# Side-chain swaps in an antibody against toxin Y4kP

The site on toxin Y4kP, from Gammaproteobacteria, is a mostly helical surface where glutamates lie among aliphatic and aromatic side chains. A binder has to cover the greasy patches closely without stripping water from charges it cannot compensate.

Target sequence: MLIFWLEAAELDAIEILEYIAQDNITAAYGVYEAIQQQVNHLAEHPKLGRIRRVKGTRELVISGTPYIVAYRVMGEIIQILRILHGAQKWERQFLS

Starting antibody Fv: VH: QITLKESGPTLVKPTQTLTLTCTVSGFSVAEYSVHWIRQPPGKALEWLGVIFYSGKKRYNAAFMSRLTITKDNSKNQVVLTMNNMDPVDTATYYCARMLPWTSGFGYWGQGTLVTVSS VL: DIQMTQSPSSLSASVGDRVTITCKASQDIAIFLAWYQQKPGKAPKLLIYDASKLQTGVPDRFSGSGYGTDFTFTISSLQPEDIATYFCQQYLFYPPTFGQGTKLEIK

Computed backbone of the complex, before any changes:
């Protein structure tokens, strides 16, 4: 399946990277690589993330980080919607 | 094909306000962020700011007090407004878009030279 | 702001020569560095991103390397069409900042 990143998700990644890099560049790069690698697994395992209350969406926990990737499966495309810190995902449910 | 094109005045007097328009085709400014970057003659490029797909903005602190970036999604246009122009603001002004995953500025307008003089 | 310092500021070489330009960041930027080519009167053209990755359509005589603060841009065999100014840019931290450029001329 084809993975398509929304700009919102790419910007979430950049903001996370910039935030971590202010204190620890090696950790920032590690998080950046972990997100890319684990999201790329969705191409062959599109149902790897858990179904959530937000209609039509799934959440993939990024192992080794506090981050979660929100995505949806749309035919042959996996749409990466946002990257969330685990503590903040409840706020997005109420704001949608 | 993705294109960006800057338009606006080429001559501005000191203290006046500059307004430049970036007209975009090949992508929607409702879905992608657009940056403004300038280049004084013979000098390095200077990043001015960005308007994100969402309408959120980020400015270079050096220009922040006199810089405004807005957009009109229906016209697929991004507008740069810079107040209180000075001769040192003479530069070629570009609008640009980054590649995915912040991989540098892959798409540039042709640029417009703005001269600030009496 | 992160200062990007290039060396040399100008360079003269012959067709077929190997050309090397360096870029130093004032603090660690990991791999988040791009290289651009700019010909007179033209907009910059992205050649290399993430320190070493070739942009689509860019000839493989262009290459980049580096991590952290020290980065190298290389043209393996200089061609006449490579006359331009080359500059680096970091994009890890806001504001993105650019090197002052290296003007490349052919003897």
């Amino acid at each position: 399946m084809l993975i398509f990143w929304l700009e919102a998700a790419e910007l979430d990644a950049i903001e996370i990277l910039e935030y971590i890099a202010q204190d620890n560049i090696t950790a920032a790069y590690g998080v950046y690589e972990a997100i890319q690698q684990q999201v790329n697994h969705l191409a062959e395992h599109p149902k790897l993330g858990r179904i959530r209350r937000v209609k039509g969406t799934r959440e993939l926990v990024i192992s080794g980080t506090p981050y979660i990737v929100a995505y949806r499966v749309m035919g042959e495309i996996i749409q990466i919607l946002r990257i969330l810190h685990g503590a903040q995902k409840w706020e997005r449910q109420f704001l949608s | 094909q993705i294109t960006l094109k800057e338009s606006g005045p080429t001559l501005v007097k000191p203290t006046q306000t500059l307004t430049l328009t970036c007209t975009v085709s090949g992508f929607s400014v409702a879905e992608y962020s657009v940056h403004w970057i300038r280049q004084p003659p013979g000098k390095a490029l200077e990043w001015l700011g960005v308007i994100f797909y969402s309408g959120k903005k980020r400015y270079n602190a050096a220009f922040m007090s006199r810089l405004t970036i807005t957009k009109d999604n229906s016209k697929n246009q991004v507008v740069l407004t810079m107040n209180n122009m000075d001769p040192v603001d003479t530069a070629t002004y570009y609008c640009a878009r980054m590649l995915p995953w912040t991989s540098g500025f892959g798409y540039w307008g042709q640029g417009t030279l703005v001269t600030v003089s009496s | 702001d992160i200062q990007m310092t290039q060396s040399p500021s100008s360079l003269s070489a012959s067709v077929g020569d190997r050309v090397t330009i360096t870029c130093k960041a004032s603090q660690d930027i990991a791999i988040f560095l791009a290289w651009y080519q700019q010909k007179p009167g033209k907009a910059p053209k992205l050649l290399i991103y993430d320190a070493s990755k070739l942009q689509t359509g860019v000839p493989d005589r262009f290459s980049g390397s580096g991590y952290g603060t020290d980065f190298t841009f290389t043209i393996s065999s200089l061609q006449p069409e490579d006359i331009a100014t080359y500059f680096c840019q970091q994009y890890l931290f806001y504001p993105p900042t650019f090197g002052q450029g290296t003007k490349l001329e052919i003897k």

Residues are numbered sequentially along each chain, and antibody residues are marked heavy or light. Nothing here is measured: structures and binding effects alike are computational predictions. Each mutant is built on and compared with the reference, the best design so far.

1. Predicted binding for heavy Tyr53Met seems weaker than for the reference. In CDR-H2, the tyrosine rests against target Glu7, Ala8 and Leu11. A flexible methionine may cover that stretch less well than a ring, though the mutant cannot be placed reliably.

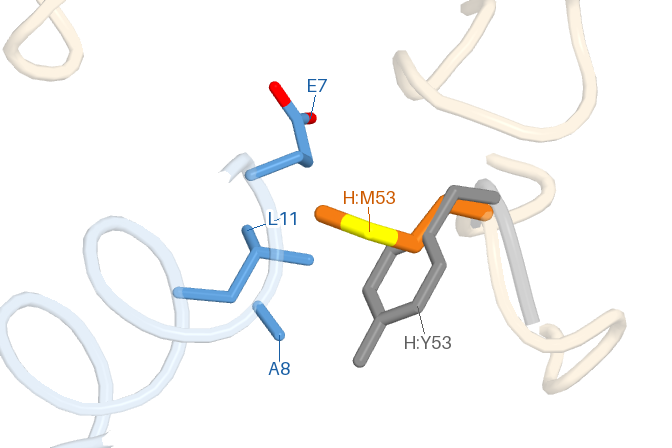
Heavy Tyr53Met is overlaid on the reference pose, with the old side chain gray, the new one orange, and target Glu7, Ala8 and Leu11 blue. The close-ups each come from a single predicted structure, whose polar contacts are dashed; only those that persist from model to model count as bonds in the text.

2. The heavy Pro100Phe mutant is predicted to bind far less strongly than the reference. This CDR-H3 proline only grazes target Glu10. The mutant yields no trustworthy pose, so crowding by the bulky ring is just an inference.

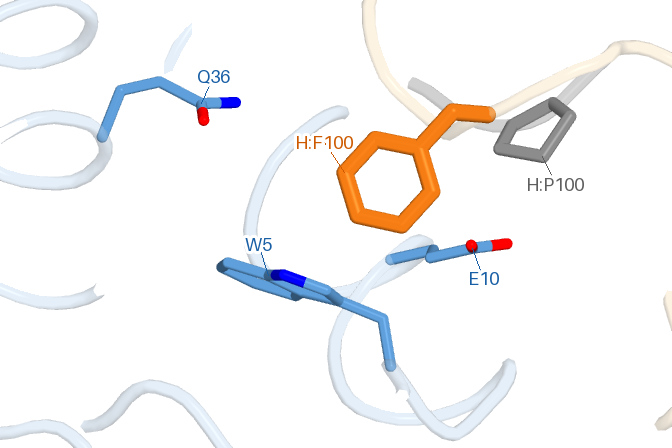
Heavy Pro100Phe is shown with target Trp5, Glu10 and Gln36.

3. Light Asp28Ser/Phe32Leu/Asp50Thr greatly weakens predicted affinity. In the reference, light Asp28 meets target Ile25, light Phe32 covers target Leu17 and Tyr32, and light Asp50 brushes that same tyrosine. The new contacts are uncertain, and no single swap can be blamed.

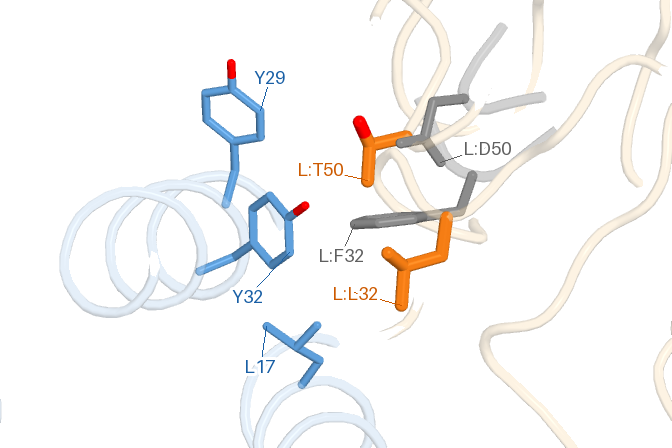
Light Phe32Leu/Asp50Thr is shown with target Leu17, Tyr29 and Tyr32.

4. With light Phe93Leu, the modelled hold on the target is much looser. The CDR-L3 phenylalanine spans target Ala21, Gln22 and Ile25. Leucine is also hydrophobic, so the ring's size or flatness probably matters, although no dependable mutant structure confirms this.

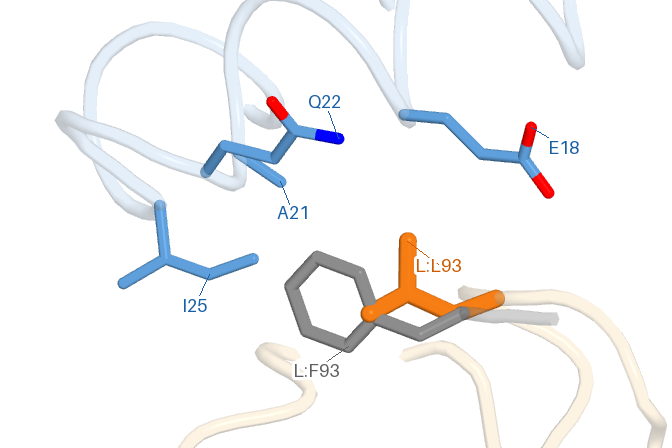
Light Phe93Leu is shown with target Glu18, Ala21, Gln22 and Ile25.

5. Light Leu92Ile greatly strengthens computed binding. Leucine contacts only target Ala21, whereas isoleucine also reaches Leu17 and Ile25. Nearby, light Phe32 trades target Leu17 for Ile25. The swap moves the side-chain branch closer to the backbone without adding atoms, which suggests a better fit to this hydrophobic patch. This mutant becomes the reference.

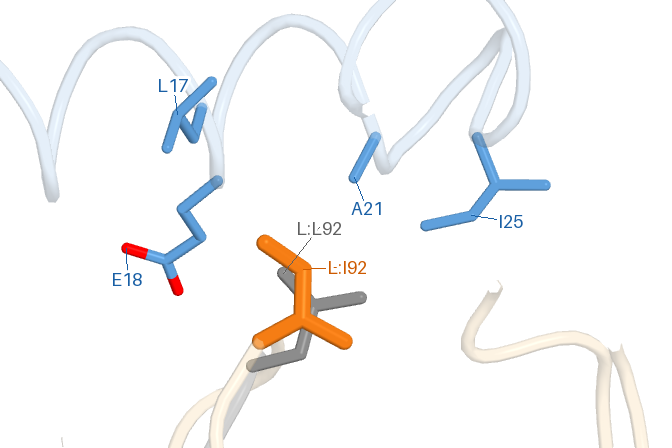
Light Leu92Ile is shown with target Leu17, Glu18, Ala21 and Ile25.

6. For light Ala30Phe, binding is expected to fall sharply. Either side chain meets target Ile25 and Tyr29 from CDR-L1. In the mutant, however, light Phe32 loses target Ile25 and Tyr32, and heavy Trp101 loses target Ile35. The added bulk seems to disturb packing across the interface.

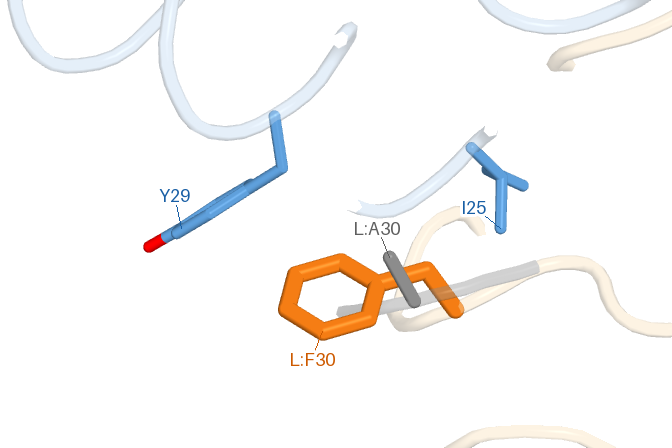
Light Ala30Phe is shown with target Ile25 and Tyr29.

7. Predicted binding for heavy Tyr32Ala/Trp101Leu with light Ile92Tyr appears far weaker. Heavy Trp101 nestles among target Trp5, Ala13, Tyr32, Ile35 and Gln36, with a backbone hydrogen bond to Glu10, while heavy Tyr32 skims target Phe4 and Glu7. Leucine may underfill the tryptophan's space, and tyrosine may crowd the patch that light Ile92 covers. Without a reliable pose or separate swaps, the cause stays open.

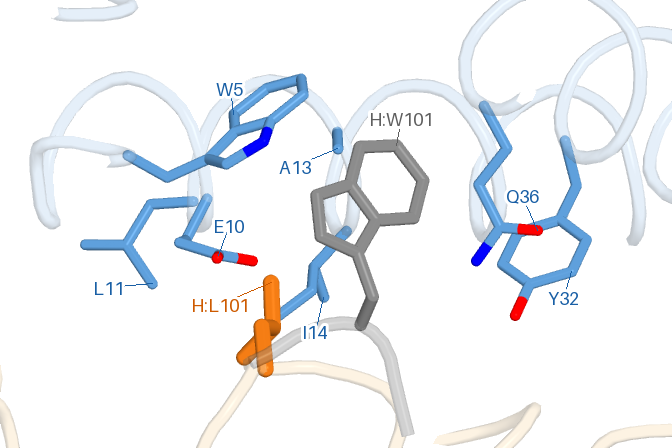
Heavy Trp101Leu is overlaid on the reference pose among target residues including Trp5, Ala13, Tyr32 and Gln36.

8. The mutant combining heavy Tyr53His with light Asp50Tyr/Phe93Pro is modelled as binding far less strongly. Heavy His53 keeps the tyrosine's partners. Light Tyr50 still touches target Tyr32 but lacks the aspartate's hydrogen bond, and light Pro93 gives up target Ala21 and Gln22. Heavy Pro100 settles against target Glu10, but the backbone bond between heavy Trp101 and that glutamate disappears. Light Ala30 also loses target Ile25, and light Ile92 loses target Ala21. Proline may distort CDR-L3, though its effect is not isolated.

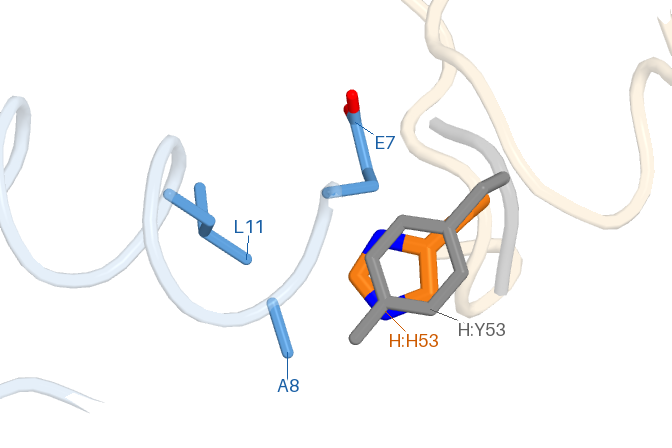
Heavy Tyr53His is shown with target Glu7, Ala8 and Leu11.

9. Heavy Tyr32Lys leaves predicted affinity about as it is. The CDR-H1 tyrosine has marginal contact with target Phe4 and Glu7, as lysine does with Trp5 and Glu7. The new charge forms no salt bridge, and the swap is not kept.

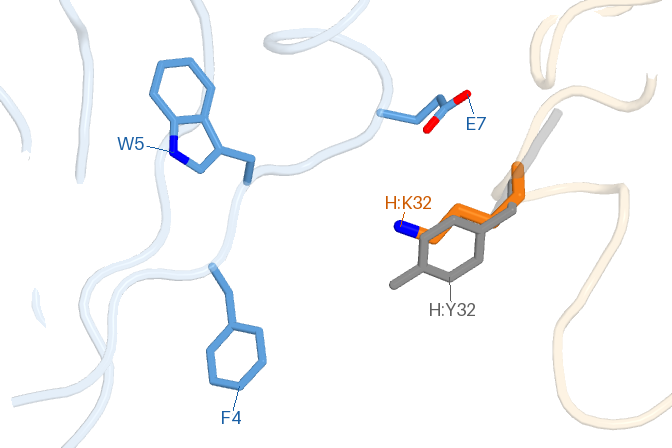
Heavy Tyr32Lys is shown with target Phe4, Trp5 and Glu7.

10. With light Ile29Ala, the computed hold is looser. Both residues merely brush target Ile25, so the contacts do not explain the loss. Isoleucine may support CDR-L1 from within.

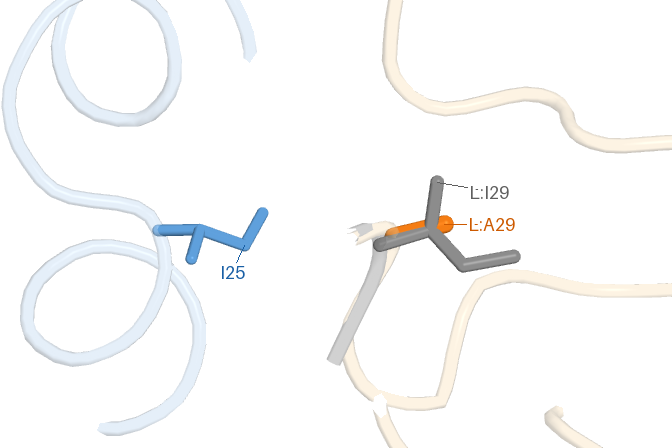
Light Ile29Ala is shown with target Ile25.

11. Heavy Met98Arg strengthens predicted binding. The CDR-H3 methionine has no lasting contact with the target, whereas arginine forms salt bridges with target Glu7 and Glu10 and lies against Ile14. Heavy Tyr32 also closes onto target Glu7. Arginine plausibly suits this mixed surface because it carries a positive tip on a hydrocarbon stem. This mutant becomes the reference.

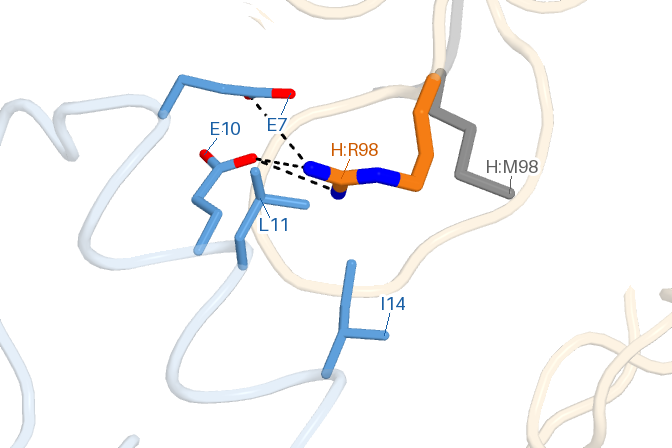
Heavy Met98Arg is shown with target Glu7, Glu10, Leu11 and Ile14.

12. For heavy Thr102Pro, binding is expected to stay about level. Threonine contacts target Ala13 and Ile14, while proline meets target Tyr32 instead. The exchange may simply balance out, and threonine stays.

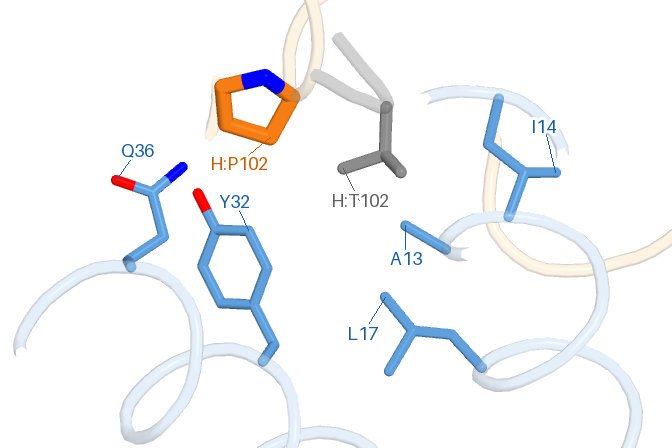
Heavy Thr102Pro is shown with target Ala13, Ile14, Leu17, Tyr32 and Gln36.

13. Predicted binding for heavy Glu31His seems level with the reference. Either residue only skirts target Glu7, and heavy Arg98 loses its contact with target Ile14. Removing a negative charge at this edge brings no evident benefit.

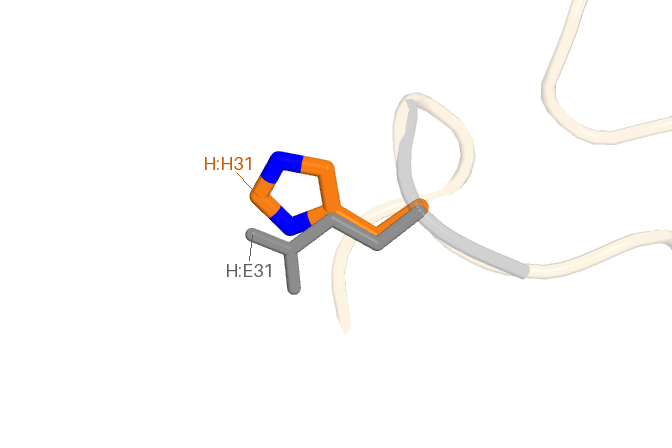
Heavy Glu31His is shown with no target residue close enough to draw.

14. The light Asp28Ile mutant is predicted to bind less strongly. Both side chains lean on target Ile25, so the contacts offer no explanation. Perhaps this CDR-L1 position remains partly exposed to water, which would disfavor isoleucine.

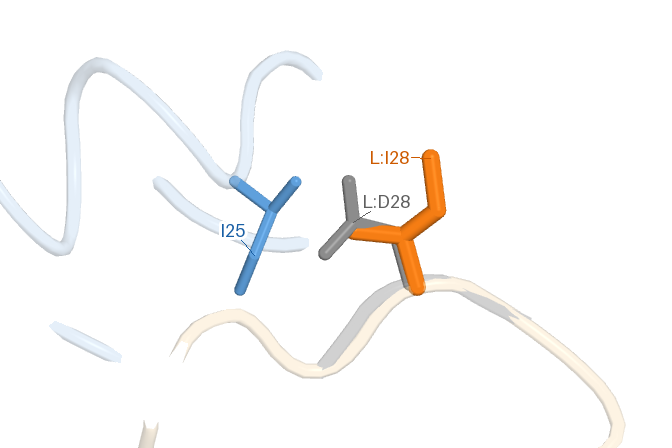
Light Asp28Ile is shown with target Ile25.

15. Light Asp28His leaves computed affinity essentially unchanged. Histidine preserves the contact with target Ile25. Read alongside the isoleucine mutant, this suggests that polarity matters more here than negative charge. Aspartate stays.

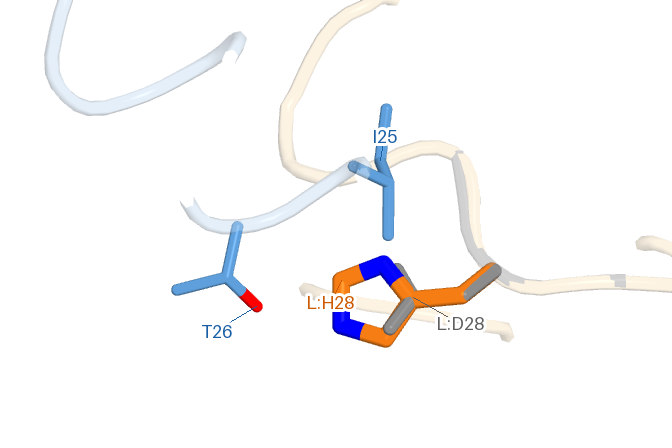
Light Asp28His is shown with target Ile25 and Thr26.

16. With heavy Tyr32Met, the modelled hold is neither clearly tighter nor looser. Methionine takes over the contact with target Glu7, and light Tyr94 picks up target Ile14. As with lysine, the ring seems dispensable, but the reference stands.

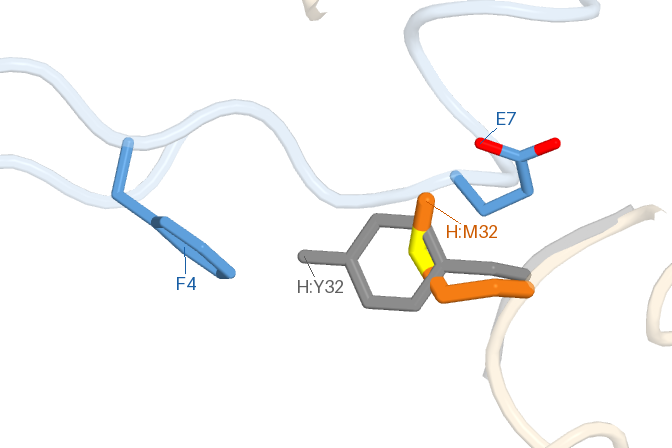
Heavy Tyr32Met is shown with target Phe4 and Glu7.

17. Heavy Trp101Phe leaves predicted binding much as it is. Phenylalanine keeps the same packing partners and the backbone hydrogen bond to target Glu10. The tryptophan's hydrogen bond to target Gln36 is lost, but light Lys53 supplies one. A smaller aromatic appears sufficient, though tryptophan is retained.

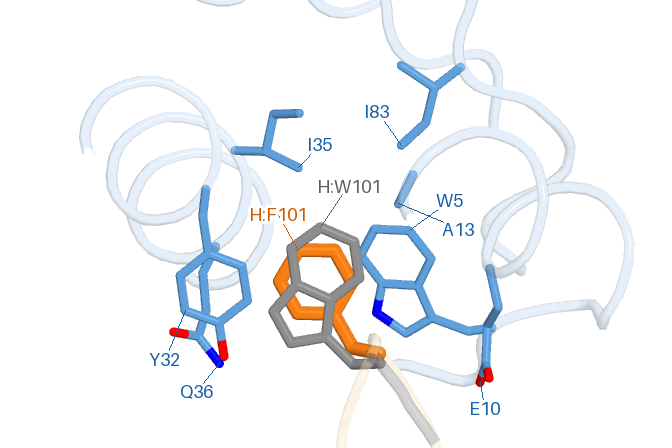
Heavy Trp101Phe is shown among target residues including Trp5, Glu10, Tyr32 and Gln36.

18. For heavy Phe52His/Ser54Asp/Pro100Gly, binding is expected to rise. Histidine meets target Leu11 as phenylalanine does, neither serine nor aspartate engages the target steadily, and glycine, like proline, grazes target Glu10. Elsewhere, target Tyr32 gains contact with heavy Thr102 and a hydrogen bond with light Lys53, while heavy Tyr32 loses target Glu7 and heavy Tyr53 loses target Leu11. The loops may resettle favorably, but no single swap can take the credit. All three are carried forward.

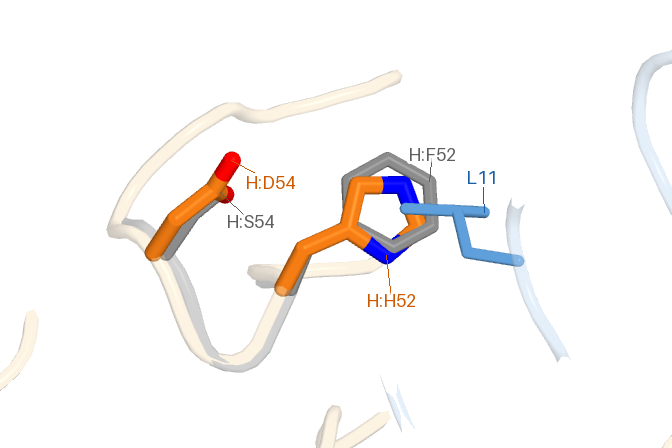
Heavy Phe52His/Ser54Asp is shown with target Leu11.

The best design overall combines light Leu92Ile with heavy Phe52His/Ser54Asp/Met98Arg/Pro100Gly. It has a confidently modelled interface and is predicted to bind far more strongly than the start.

Final sequence: VH: QITLKESGPTLVKPTQTLTLTCTVSGFSVAEYSVHWIRQPPGKALEWLGVIHYDGKKRYNAAFMSRLTITKDNSKNQVVLTMNNMDPVDTATYYCARRLGWTSGFGYWGQGTLVTVSS VL: DIQMTQSPSSLSASVGDRVTITCKASQDIAIFLAWYQQKPGKAPKLLIYDASKLQTGVPDRFSGSGYGTDFTFTISSLQPEDIATYFCQQYIFYPPTFGQGTKLEIK

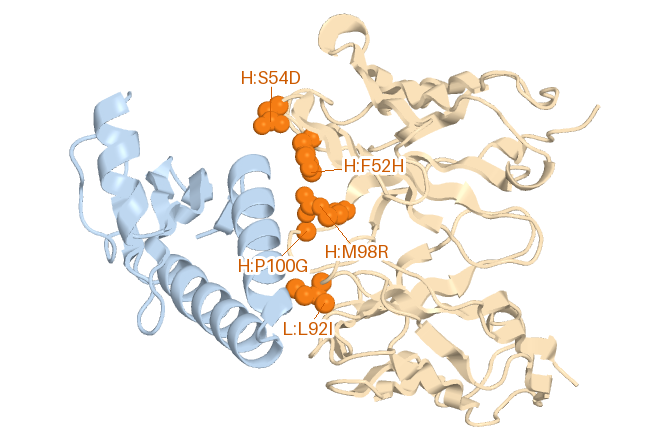
The final complex is shown with the target pale blue, the binder pale orange, and side chains that differ from the start as orange spheres.

For this target, the predictions favor close hydrophobic fit alongside well-placed charges. On the heavy chain, that means tryptophan or phenylalanine at 101, among target Trp5, Tyr32 and Ile35, and arginine at 98 to pair with target Glu7 and Glu10. Tyrosine is preferred to methionine at heavy 53. Heavy Ser33 and Arg58, both untested, give polar partners to target Glu7 and Glu18 respectively.

On the light chain, the predictions favor isoleucine at 92 and phenylalanine at 93, which join light Phe32 over the target surface from Leu17 to Ile25. They also prefer a polar residue at light 28 and isoleucine over alanine at light 29. Bulky rings at light 30 and heavy 100 carry large predicted penalties, while the single swaps tried at heavy 31, 32 and 102 make little difference.